# Designing a minibinder against an ASCH domain-containing protein

The target is an ASCH domain-containing protein, and the sequence used here may represent one domain of it.

Target sequence: MGRRNMKTLKFRHNLVQKILNNSKTVTWRLFDDKNIQVGDQAELIDWESGEKFAEAEITGVREKRLGEIEEKDSEGHEKYQSNEEMLEHYKKYYGEKVDMDTAVKIIDFKLLRSSQ

The site spans strands, loops and helices. It includes target Lys10 to Arg12, loop residues Phe31, Lys34 and Trp47, and a tyrosine-rich stretch from Glu88 to Lys97.

Starting binder, 80 residues: NPLIRRQAERFIARARELREEYERLKRAGSPETAAVVREGRRVFLRLQELAERTDDPNLRTRLIDSIGEMNIGNLDGIPD

The predicted pose of the binder on its target:
């Protein structure tokens, strides 16, 4: 019997093309409730429409605090000009509880072929 | 802006209602959670827009906290 470990990852619509053209290859997830692990496969969903736009394999997972983010963690990811800008961004999603000690899961992913 | 304040109060209240309804439906195993998630996405986007437009810092904080409460625990994970 096979076991399937298919997860879902949702992205704002404006990130979809960046993922499809391989300029975005990393996602940062606060409060991961899906237990994303290396080797998982994920359906990539446009958050606004609910439509699947691709599938990916998780190729790397590491955890840091937001205040420990380094420049290499931003390779393949949106960049912020300062910690203040980064915090303001994530507060728009998770509220004022976000601070420099908030845990973040840094997830590398690689696109799989699109559905035929 | 009194229009922005009225809309903010409406959508903050709506977000709380949707979170409560989502939790109830999910506990019951109802397929109707999909409709709540869809409406929740629209309310989320409105709260973000209002938070960007208001120049009232107290209202902005209320809007941001409403976003965090609605998105934590009951709706799909927040994208980056």
């Amino acid at each position: 019997m096979g076991r399937r470990n298919m997860k879902t990852l949702k992205f704002r619509h404006n990130l979809v093309q960046k993922i499809l053209n391989n300029s975005k290859t990393v996602t940062w997830r606060l409060f991961d409730d899906k237990n994303i692990q290396v080797g998982d496969q994920a359906e990539l969903i446009d958050w606004e429409s609910g439509e699947k736009f691709a599938e990916a394999e998780i190729t790397g997972v590491r955890e840091k605090r937001l205040g420990e983010i380094e420049e290499k963690d931003s390779e393949g990811h949106e960049k912020y000009q300062s910690n203040e800008e980064m915090l303001e961004h994530y507060k728009k999603y998770y509220g004022e509880k976000v601070d420099m000690d908030t845990a973040v899961k840094i997830i590398d992913f690689k696109l799989l072929r699109s559905s035929q | 802006n009194p229009l922005i304040r009225r809309q903010a109060e409406r959508f903050i209240a709506r977000a709380r209602e949707l979170r409560e309804e989502y939790e109830r439906l999910k506990r019951a195993g109802s397929p109707e959670t999909a409709a709540v998630v869809r409406e929740g996405r629209r309310v989320f986007l409105r709260l973000q827009e209002l938070a960007e437009r208001t120049d009232d810092p107290n209202l902005r904080t209320r809007l941001i906290d409403s976003i965090g409460e609605m998105n934590i625990g009951n709706l799909d994970g927040i994208p980056d």

All structures and outcomes here are computed, so each verdict reflects a predicted interface and not a measured affinity. Every mutation is made in the binder, and each design is compared with the current lead, the best sequence so far. The starting binder has no reliably predicted position on the target.

## Design 1

Q: What follows from changing glutamate 52 to aspartate in helix 2 and isoleucine 67 to glutamate in helix 3?

A: The pair is expected to reduce affinity. One acid shortens and a hydrophobic residue becomes charged, but neither binder docks convincingly, so contacts offer no explanation.

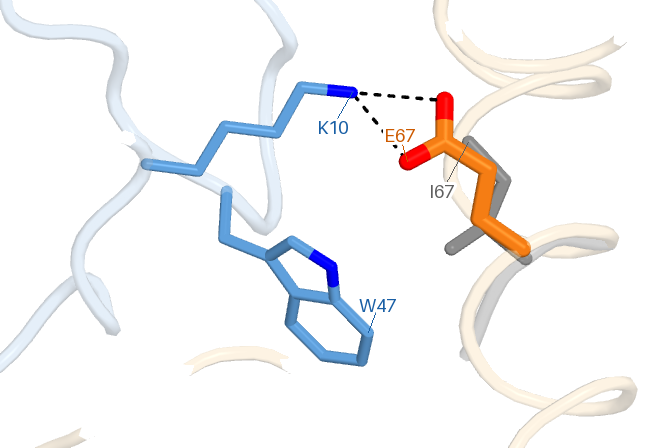
Isoleucine 67 to glutamate near target Lys10 and Trp47, with the old binder overlaid on the new pose (old side chain gray, new orange, target residues blue). In every panel, a dashed line is a polar contact in that particular model; the text follows the consensus of the predictions, so the two can differ.

## Design 2

Q: What if isoleucine 67 to glutamate comes with glycine 68 to glutamate?

A: Affinity is again expected to fall. Helix 3 acquires adjacent negative charges, but their partners are unknown because the binder's placement remains uncertain.

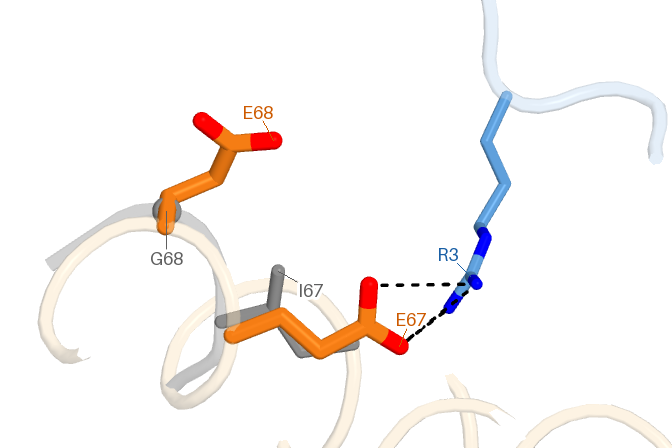
Isoleucine 67 and glycine 68 to glutamate near target Arg3, with the old binder overlaid on the new pose.

## Design 3

Q: How does the binder fare with glutamine 48 to tryptophan in helix 2 and isoleucine 72 to tyrosine in the C-terminal loop?

A: These mutations are expected to reduce affinity, leaving the starting binder as the current lead. Both add aromatic bulk without producing a dependable pose to interpret.

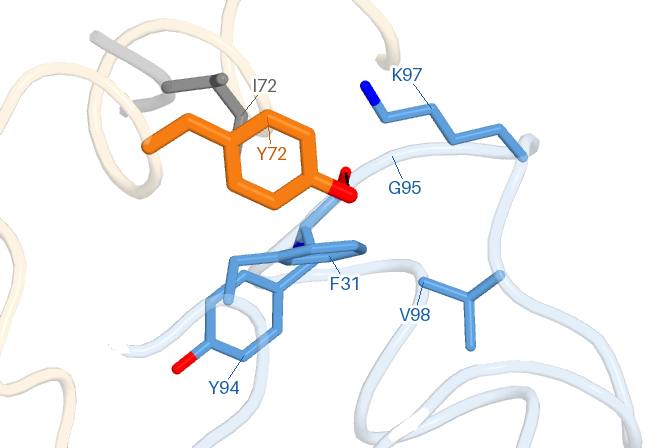
Isoleucine 72 to tyrosine, with target Phe31, Tyr94 and Lys97.

## Design 4

Q: What comes of two loop mutations, isoleucine 72 to leucine and proline 79 to serine?

A: They are expected to enhance affinity greatly, and both are kept. The binder now has a defined pose, with Leu72 against target Phe31 and Tyr94. Ser79 touches target Arg29 and Tyr94, hydrogen-bonding to the latter and to the backbone of target Trp28. Serine frees the backbone and adds a hydroxyl, which may help the loop settle, although neither mutation is tested alone.

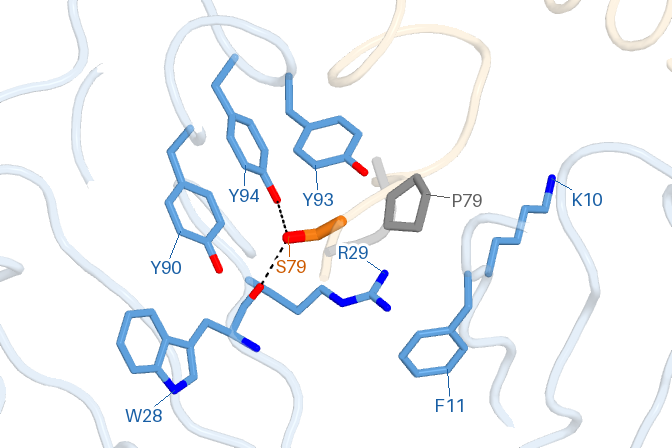
Proline 79 to serine, with target Trp28, Arg29 and Tyr94.

## Design 5

Q: How does the loop respond to leucine 75 to phenylalanine and isoleucine 78 to valine?

A: Reduced affinity is expected. Leu75 only grazes target Lys10 and Trp47, and Phe75 finds no lasting partner. Val78 keeps isoleucine's contacts with target Lys10, Phe11, Arg12, Trp47 and Tyr93. It may fill that space less completely, but the contacts do not establish the cause.

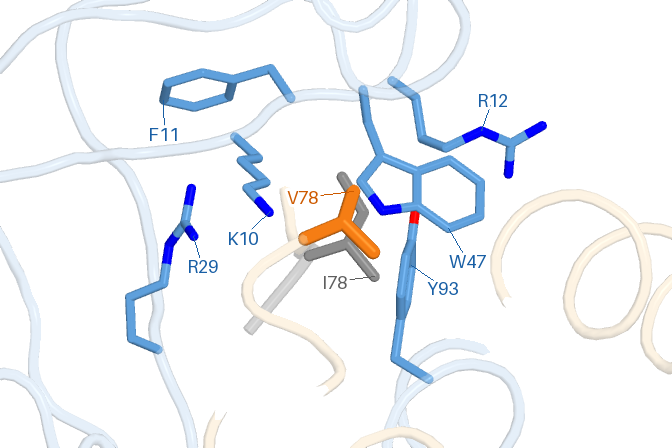
Isoleucine 78 to valine, with target Phe11, Arg12, Trp47 and Tyr93.

## Design 6

Q: What is the effect of phenylalanine 44 to tyrosine in helix 2 with aspartate 76 to glycine in the loop?

A: This design is expected to reduce affinity sharply. Either ring at 44 rests on target Trp47. Gly76 trades a salt bridge with target Lys34 for a backbone hydrogen bond to Trp47, and binder Gln48 loses its bond to the target Lys92 backbone. A floppier loop or the added hydroxyl could be responsible.

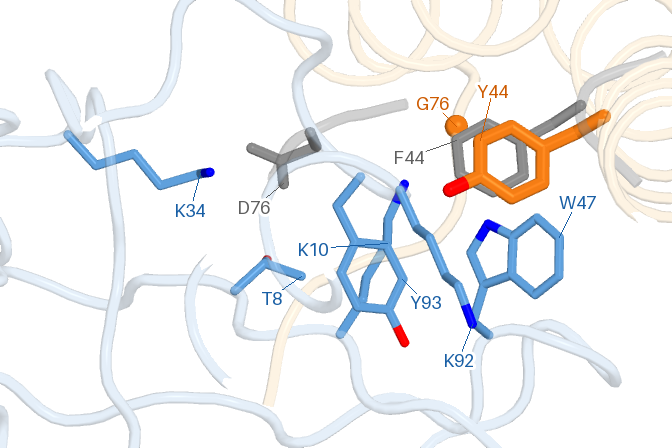
Phenylalanine 44 to tyrosine and aspartate 76 to glycine, with target Lys34, Trp47 and Tyr93.

## Design 7

Q: What about asparagine 71 to methionine in helix 3, together with isoleucine 78 to tryptophan?

A: Predicted affinity drops. Met71 touches target Tyr94 but cannot reproduce asparagine's hydrogen bond to the target Tyr93 backbone. Trp78 loses target Phe11, and contacts shift along helices 2 and 3, suggesting that the larger side chains reseat the binder.

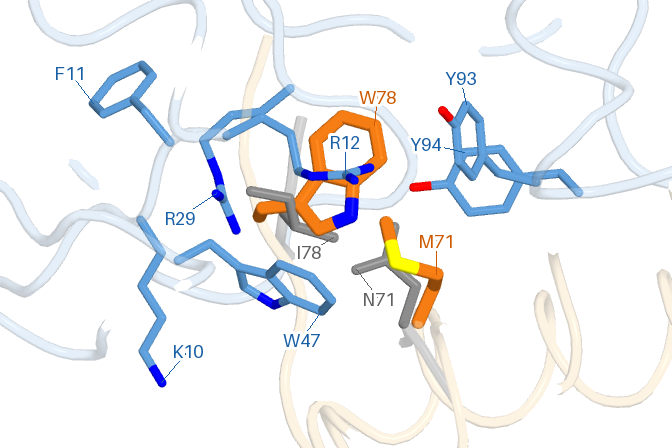
Isoleucine 78 to tryptophan and asparagine 71 to methionine, with target Phe11, Trp47, Tyr93 and Tyr94.

## Design 8

Q: What does isoleucine 64 to valine in helix 3 do alone?

A: It is expected to reduce affinity. Ile64 lies against target Gly95 and Glu96, while Val64 keeps both and adds target Lys91. The contacts do not explain the decline, though isoleucine's extra carbon may give a closer fit.

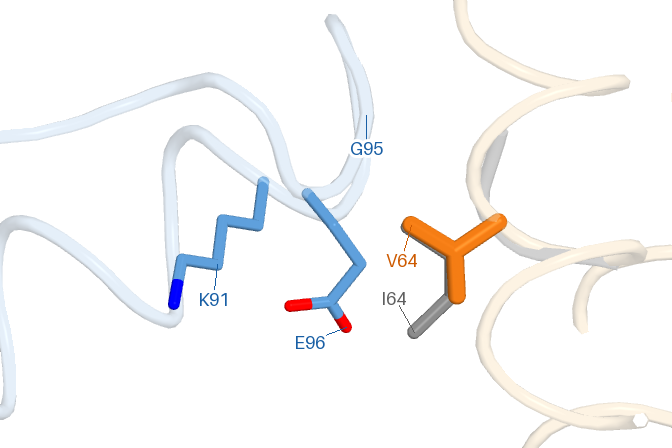
Isoleucine 64 to valine, with target Lys91, Gly95 and Glu96.

## Design 9

Q: How does a charge reversal in helix 2, arginine 41 to glutamate, turn out?

A: The expectation is reduced affinity. Arg41 lies on target Trp47 and hydrogen-bonds to its backbone, whereas Glu41 forms a salt bridge with target Lys10. Binder Phe44 and Gln48 gain contacts, but Thr61 and Asp65 release target Glu96. The new charge pair apparently fails to repay these losses.

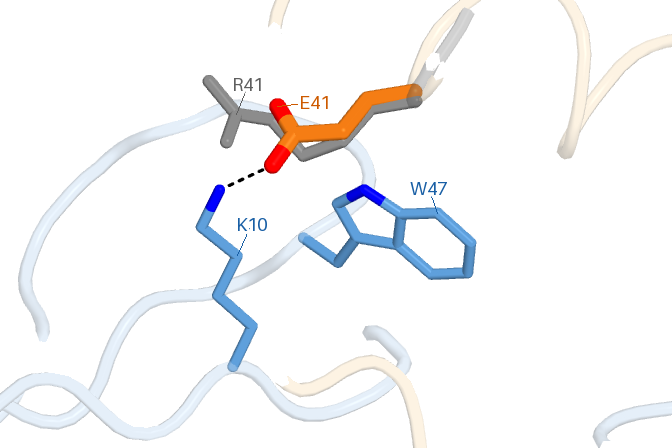
Arginine 41 to glutamate near target Lys10 and Trp47, with the old binder overlaid on the new pose.

## Design 10

Q: What happens when isoleucine 64 to valine is paired with leucine 72 to alanine?

A: A large reduction in affinity is expected. Ala72 no longer reaches target Phe31 or Tyr94, and Val64 loses target Glu96. Since valine alone costs less in design 8, removing leucine's hydrophobic cover from those rings probably adds to the damage.

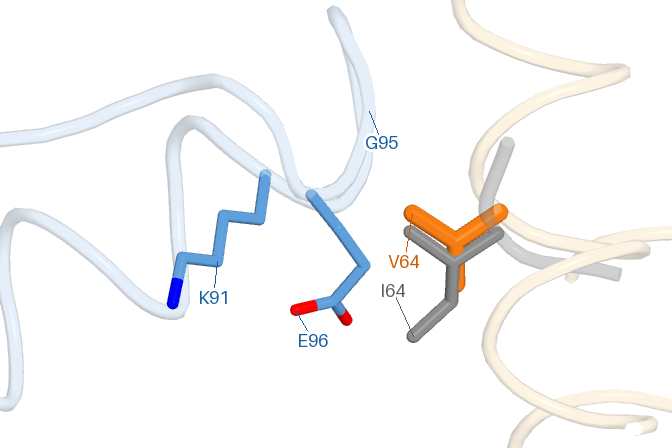
Isoleucine 64 to valine, shown beside target Lys91, Gly95 and Glu96.

## Design 11

Q: What results from glycine 68 to tryptophan in helix 3?

A: This mutation is expected to reduce affinity severely. Gly68 skims target Tyr93, Tyr94 and Gly95, and with tryptophan the binder can no longer be placed reliably. Glycine's lack of a side chain probably lets the helix approach closely, so light contact need not mean spare room.

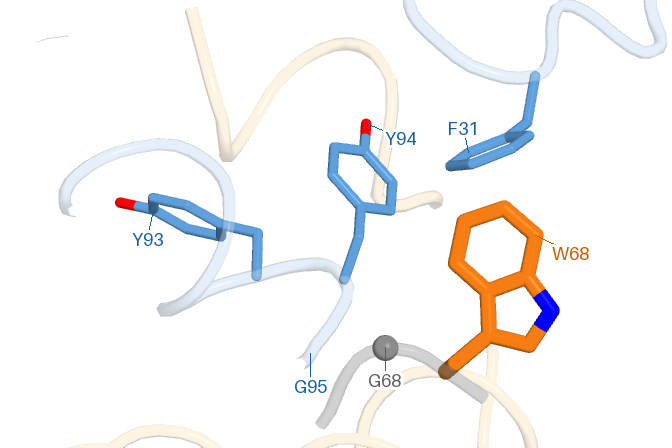
Glycine 68 to tryptophan, with target Phe31, Tyr93, Tyr94 and Gly95.

## Design 12

Q: At the C-terminus, what do serine 79 to phenylalanine and aspartate 80 to glutamine do?

A: Together they are expected to reduce affinity greatly. In the current lead, Ser79 hydrogen-bonds to target Trp28 and Tyr94, and Asp80 to target Lys24, Thr27, His89 and Tyr93. The variant has no trustworthy pose. A bulky ring may disrupt this polar network, but this pair alone cannot assign blame.

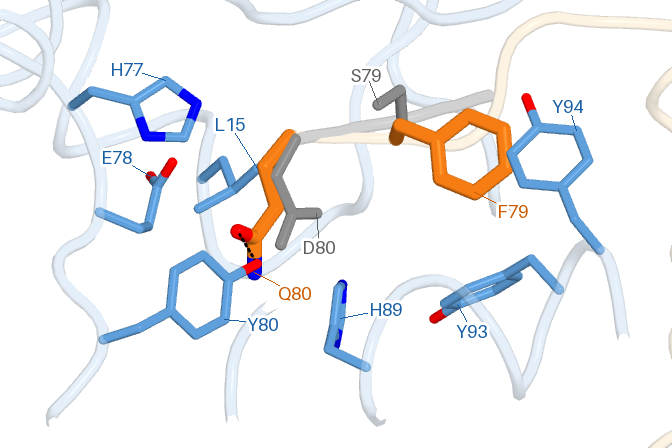
Serine 79 to phenylalanine and aspartate 80 to glutamine, with target Glu78, His89, Tyr93 and Tyr94.

## Design 13

Q: How does arginine 41 to glutamate combine with glycine 68 to arginine?

A: Expected affinity falls steeply. Arg41, which holds target Trp47, is gone, and the pose becomes uncertain. The decline exceeds that of Glu41 alone, consistent with a long side chain at 68 crowding the target around Tyr94.

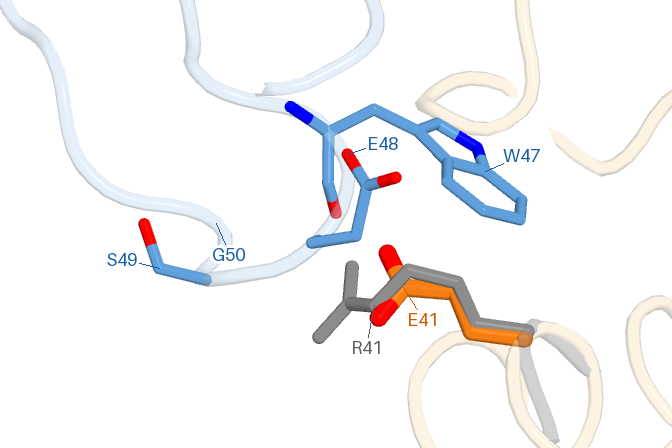
Arginine 41 to glutamate near target Trp47 and Glu48, with the variant overlaid on the earlier pose.

## Design 14

Q: What does aspartate 80 to glutamine do by itself?

A: It is expected to enhance affinity and joins the current lead. Asp80 sits near target Glu78, another negative charge. Neutral Gln80 avoids that pairing, keeps hydrogen bonds to target Lys24, Thr27 and His89, and lies against target Tyr90 and Tyr93. Relief of repulsion plausibly helps, even as helix 3 loses some hydrogen bonds. This also points to Phe79 as the likely problem in design 12.

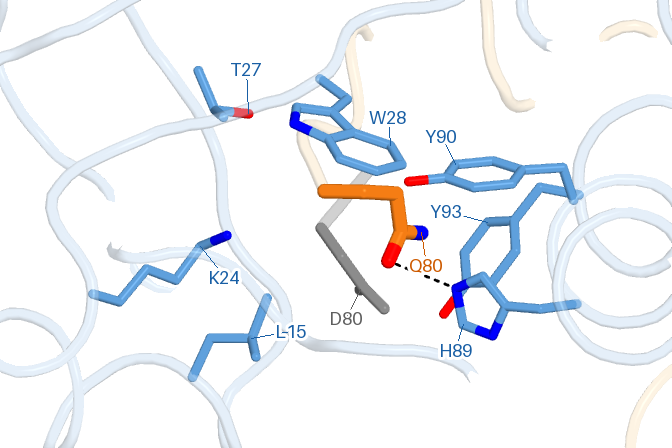
Aspartate 80 to glutamine, with target Lys24, Thr27, His89, Tyr90 and Tyr93.

## Design 15

Q: What follows from aspartate 65 to leucine in helix 3 and aspartate 76 to isoleucine in the loop?

A: Much lower affinity is expected. Position 65 only brushes target Glu96 either way. Asp76, now salt-bridged to target Lys10, gives way to an isoleucine that touches target Trp47 and hydrogen-bonds only through its backbone. As in design 6, losing a polar side chain at 76 may matter, though neither design isolates it.

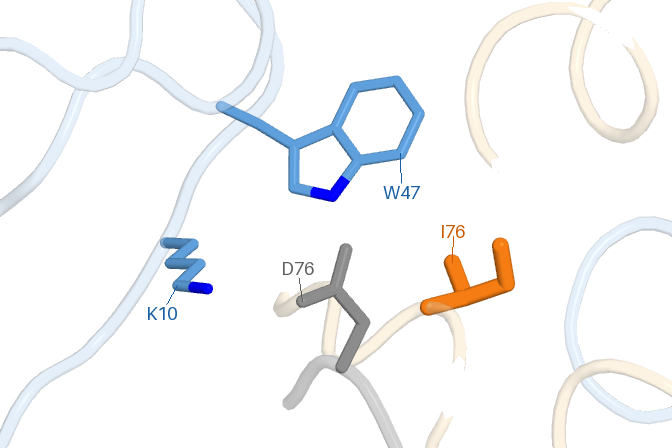
Aspartate 76 to isoleucine, with target Lys10 and Trp47.

## Design 16

Q: How do alanine 51 to methionine in helix 2 and isoleucine 67 to alanine in helix 3 perform?

A: Enhanced affinity is expected, and both carry forward. Met51 reaches target Lys92, where alanine makes no lasting contact, while Ala67 largely withdraws from target Lys92 and Tyr93. Binder Thr61 and Asp65 regain target Glu96. Flexible methionine suits lysine's hydrocarbon stem, and moving bulk between the helices may improve their seating.

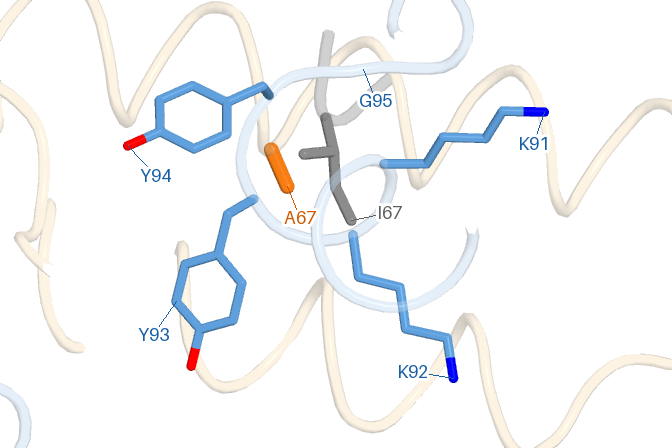
Isoleucine 67 to alanine, with target Lys92 and Tyr93.

## Design 17

Q: What is the outcome of asparagine 71 to tryptophan?

A: The mutation is expected to reduce affinity markedly. Asn71 hydrogen-bonds to the target Tyr93 backbone, whereas Trp71 makes no persistent contact. Binder Asp76 also loses a salt bridge with target Lys34. Together with methionine in design 7, this suggests that a compact polar group fits here.

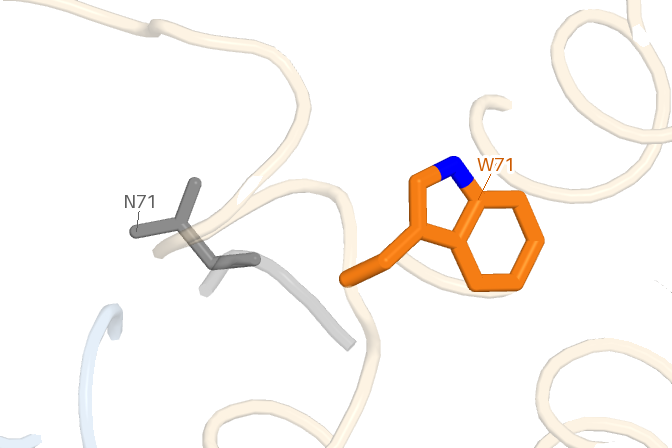
Asparagine 71 to tryptophan, with the old binder overlaid on the new pose and no target residue near enough to draw.

## Design 18

Q: What happens with leucine 75 to phenylalanine plus aspartate 76 to glutamine?

A: The pair is expected to enhance affinity and becomes part of the current lead. Gln76 gives up the salt bridge with target Lys34, but lies against target Trp47, hydrogen-bonds to it, and makes a backbone bond to target Lys10. Binder Asn74 picks up Lys34. Phe75 hardly meets the target, making glutamine the likelier contributor, although that is not tested separately.

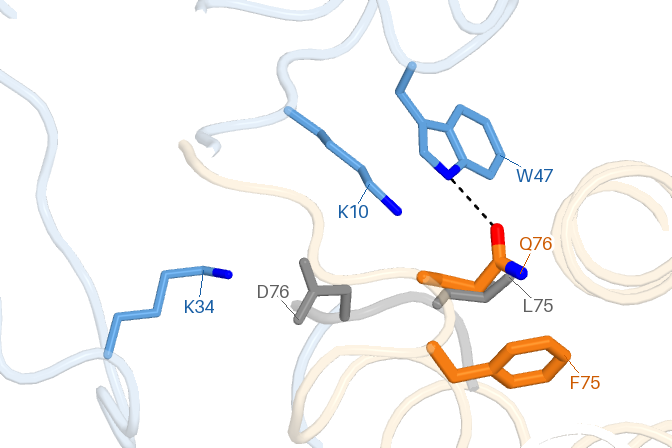
Aspartate 76 to glutamine and leucine 75 to phenylalanine, with target Lys10, Lys34 and Trp47.

## Design 19

Q: What do arginine 41 to glutamine and leucine 72 to methionine bring?

A: Affinity is expected to stay about the same, so the current lead stands. Gln41 preserves the packing and hydrogen bond with target Trp47 but loses target Glu48. Met72 covers target Phe31 as leucine does. Both replacements appear to retain the chemistry that matters.

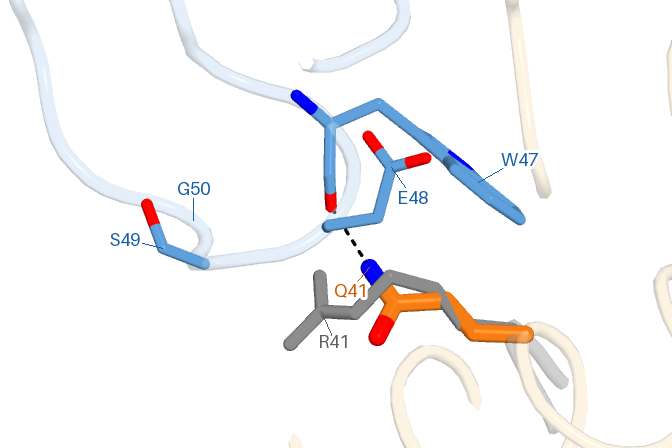
Arginine 41 to glutamine, with target Trp47 and Glu48.

## What the target wants from a binder

The overall best is design 18, with far higher predicted affinity than the start and a confidently modelled interface. It carries Met51, Ala67, Leu72, Phe75, Gln76, Ser79 and Gln80.

Final sequence: NPLIRRQAERFIARARELREEYERLKRAGSPETAAVVREGRRVFLRLQELMERTDDPNLRTRLIDSAGEMNLGNFQGISQ

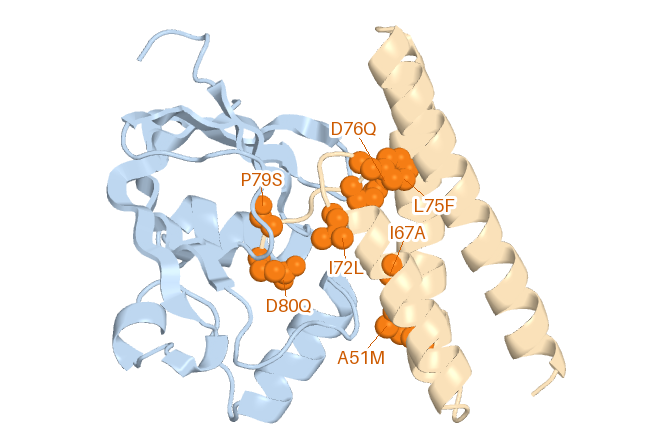
The whole final complex, with the target pale blue, the binder pale orange and side chains that differ from the start as orange spheres.

The predictions favor a C-terminal loop that combines hydrophobic packing with hydrogen bonds. Leucine or methionine at 72 covers target Phe31, and Ile78 fits among target Arg12, Trp47 and Tyr93. Gln76 engages target Trp47, small Ser79 ends up bonded to target Lys10 and Arg29, and neutral Gln80 meets target His89 and nearby tyrosines.

On helix 2, they favor a long hydrogen-bond donor at 41 and hydrophobic Phe44 and Leu45 against target Trp47, with Gln48, Met51 and Glu52 around target Lys92. On helix 3, Arg60 pairs with target Glu88, while Thr61, Ile64 and Asp65 meet target Glu96. Small residues suit 67 and 68, and Asn71 bonds to the target Tyr93 backbone.

The predictions disfavor bulk at 68, 71 and probably 79, acids at 41 and 80, and shorter side chains at 64 and 72. Paired mutations also argue, less directly, against resizing Ile78 or removing the polar side chain at 76.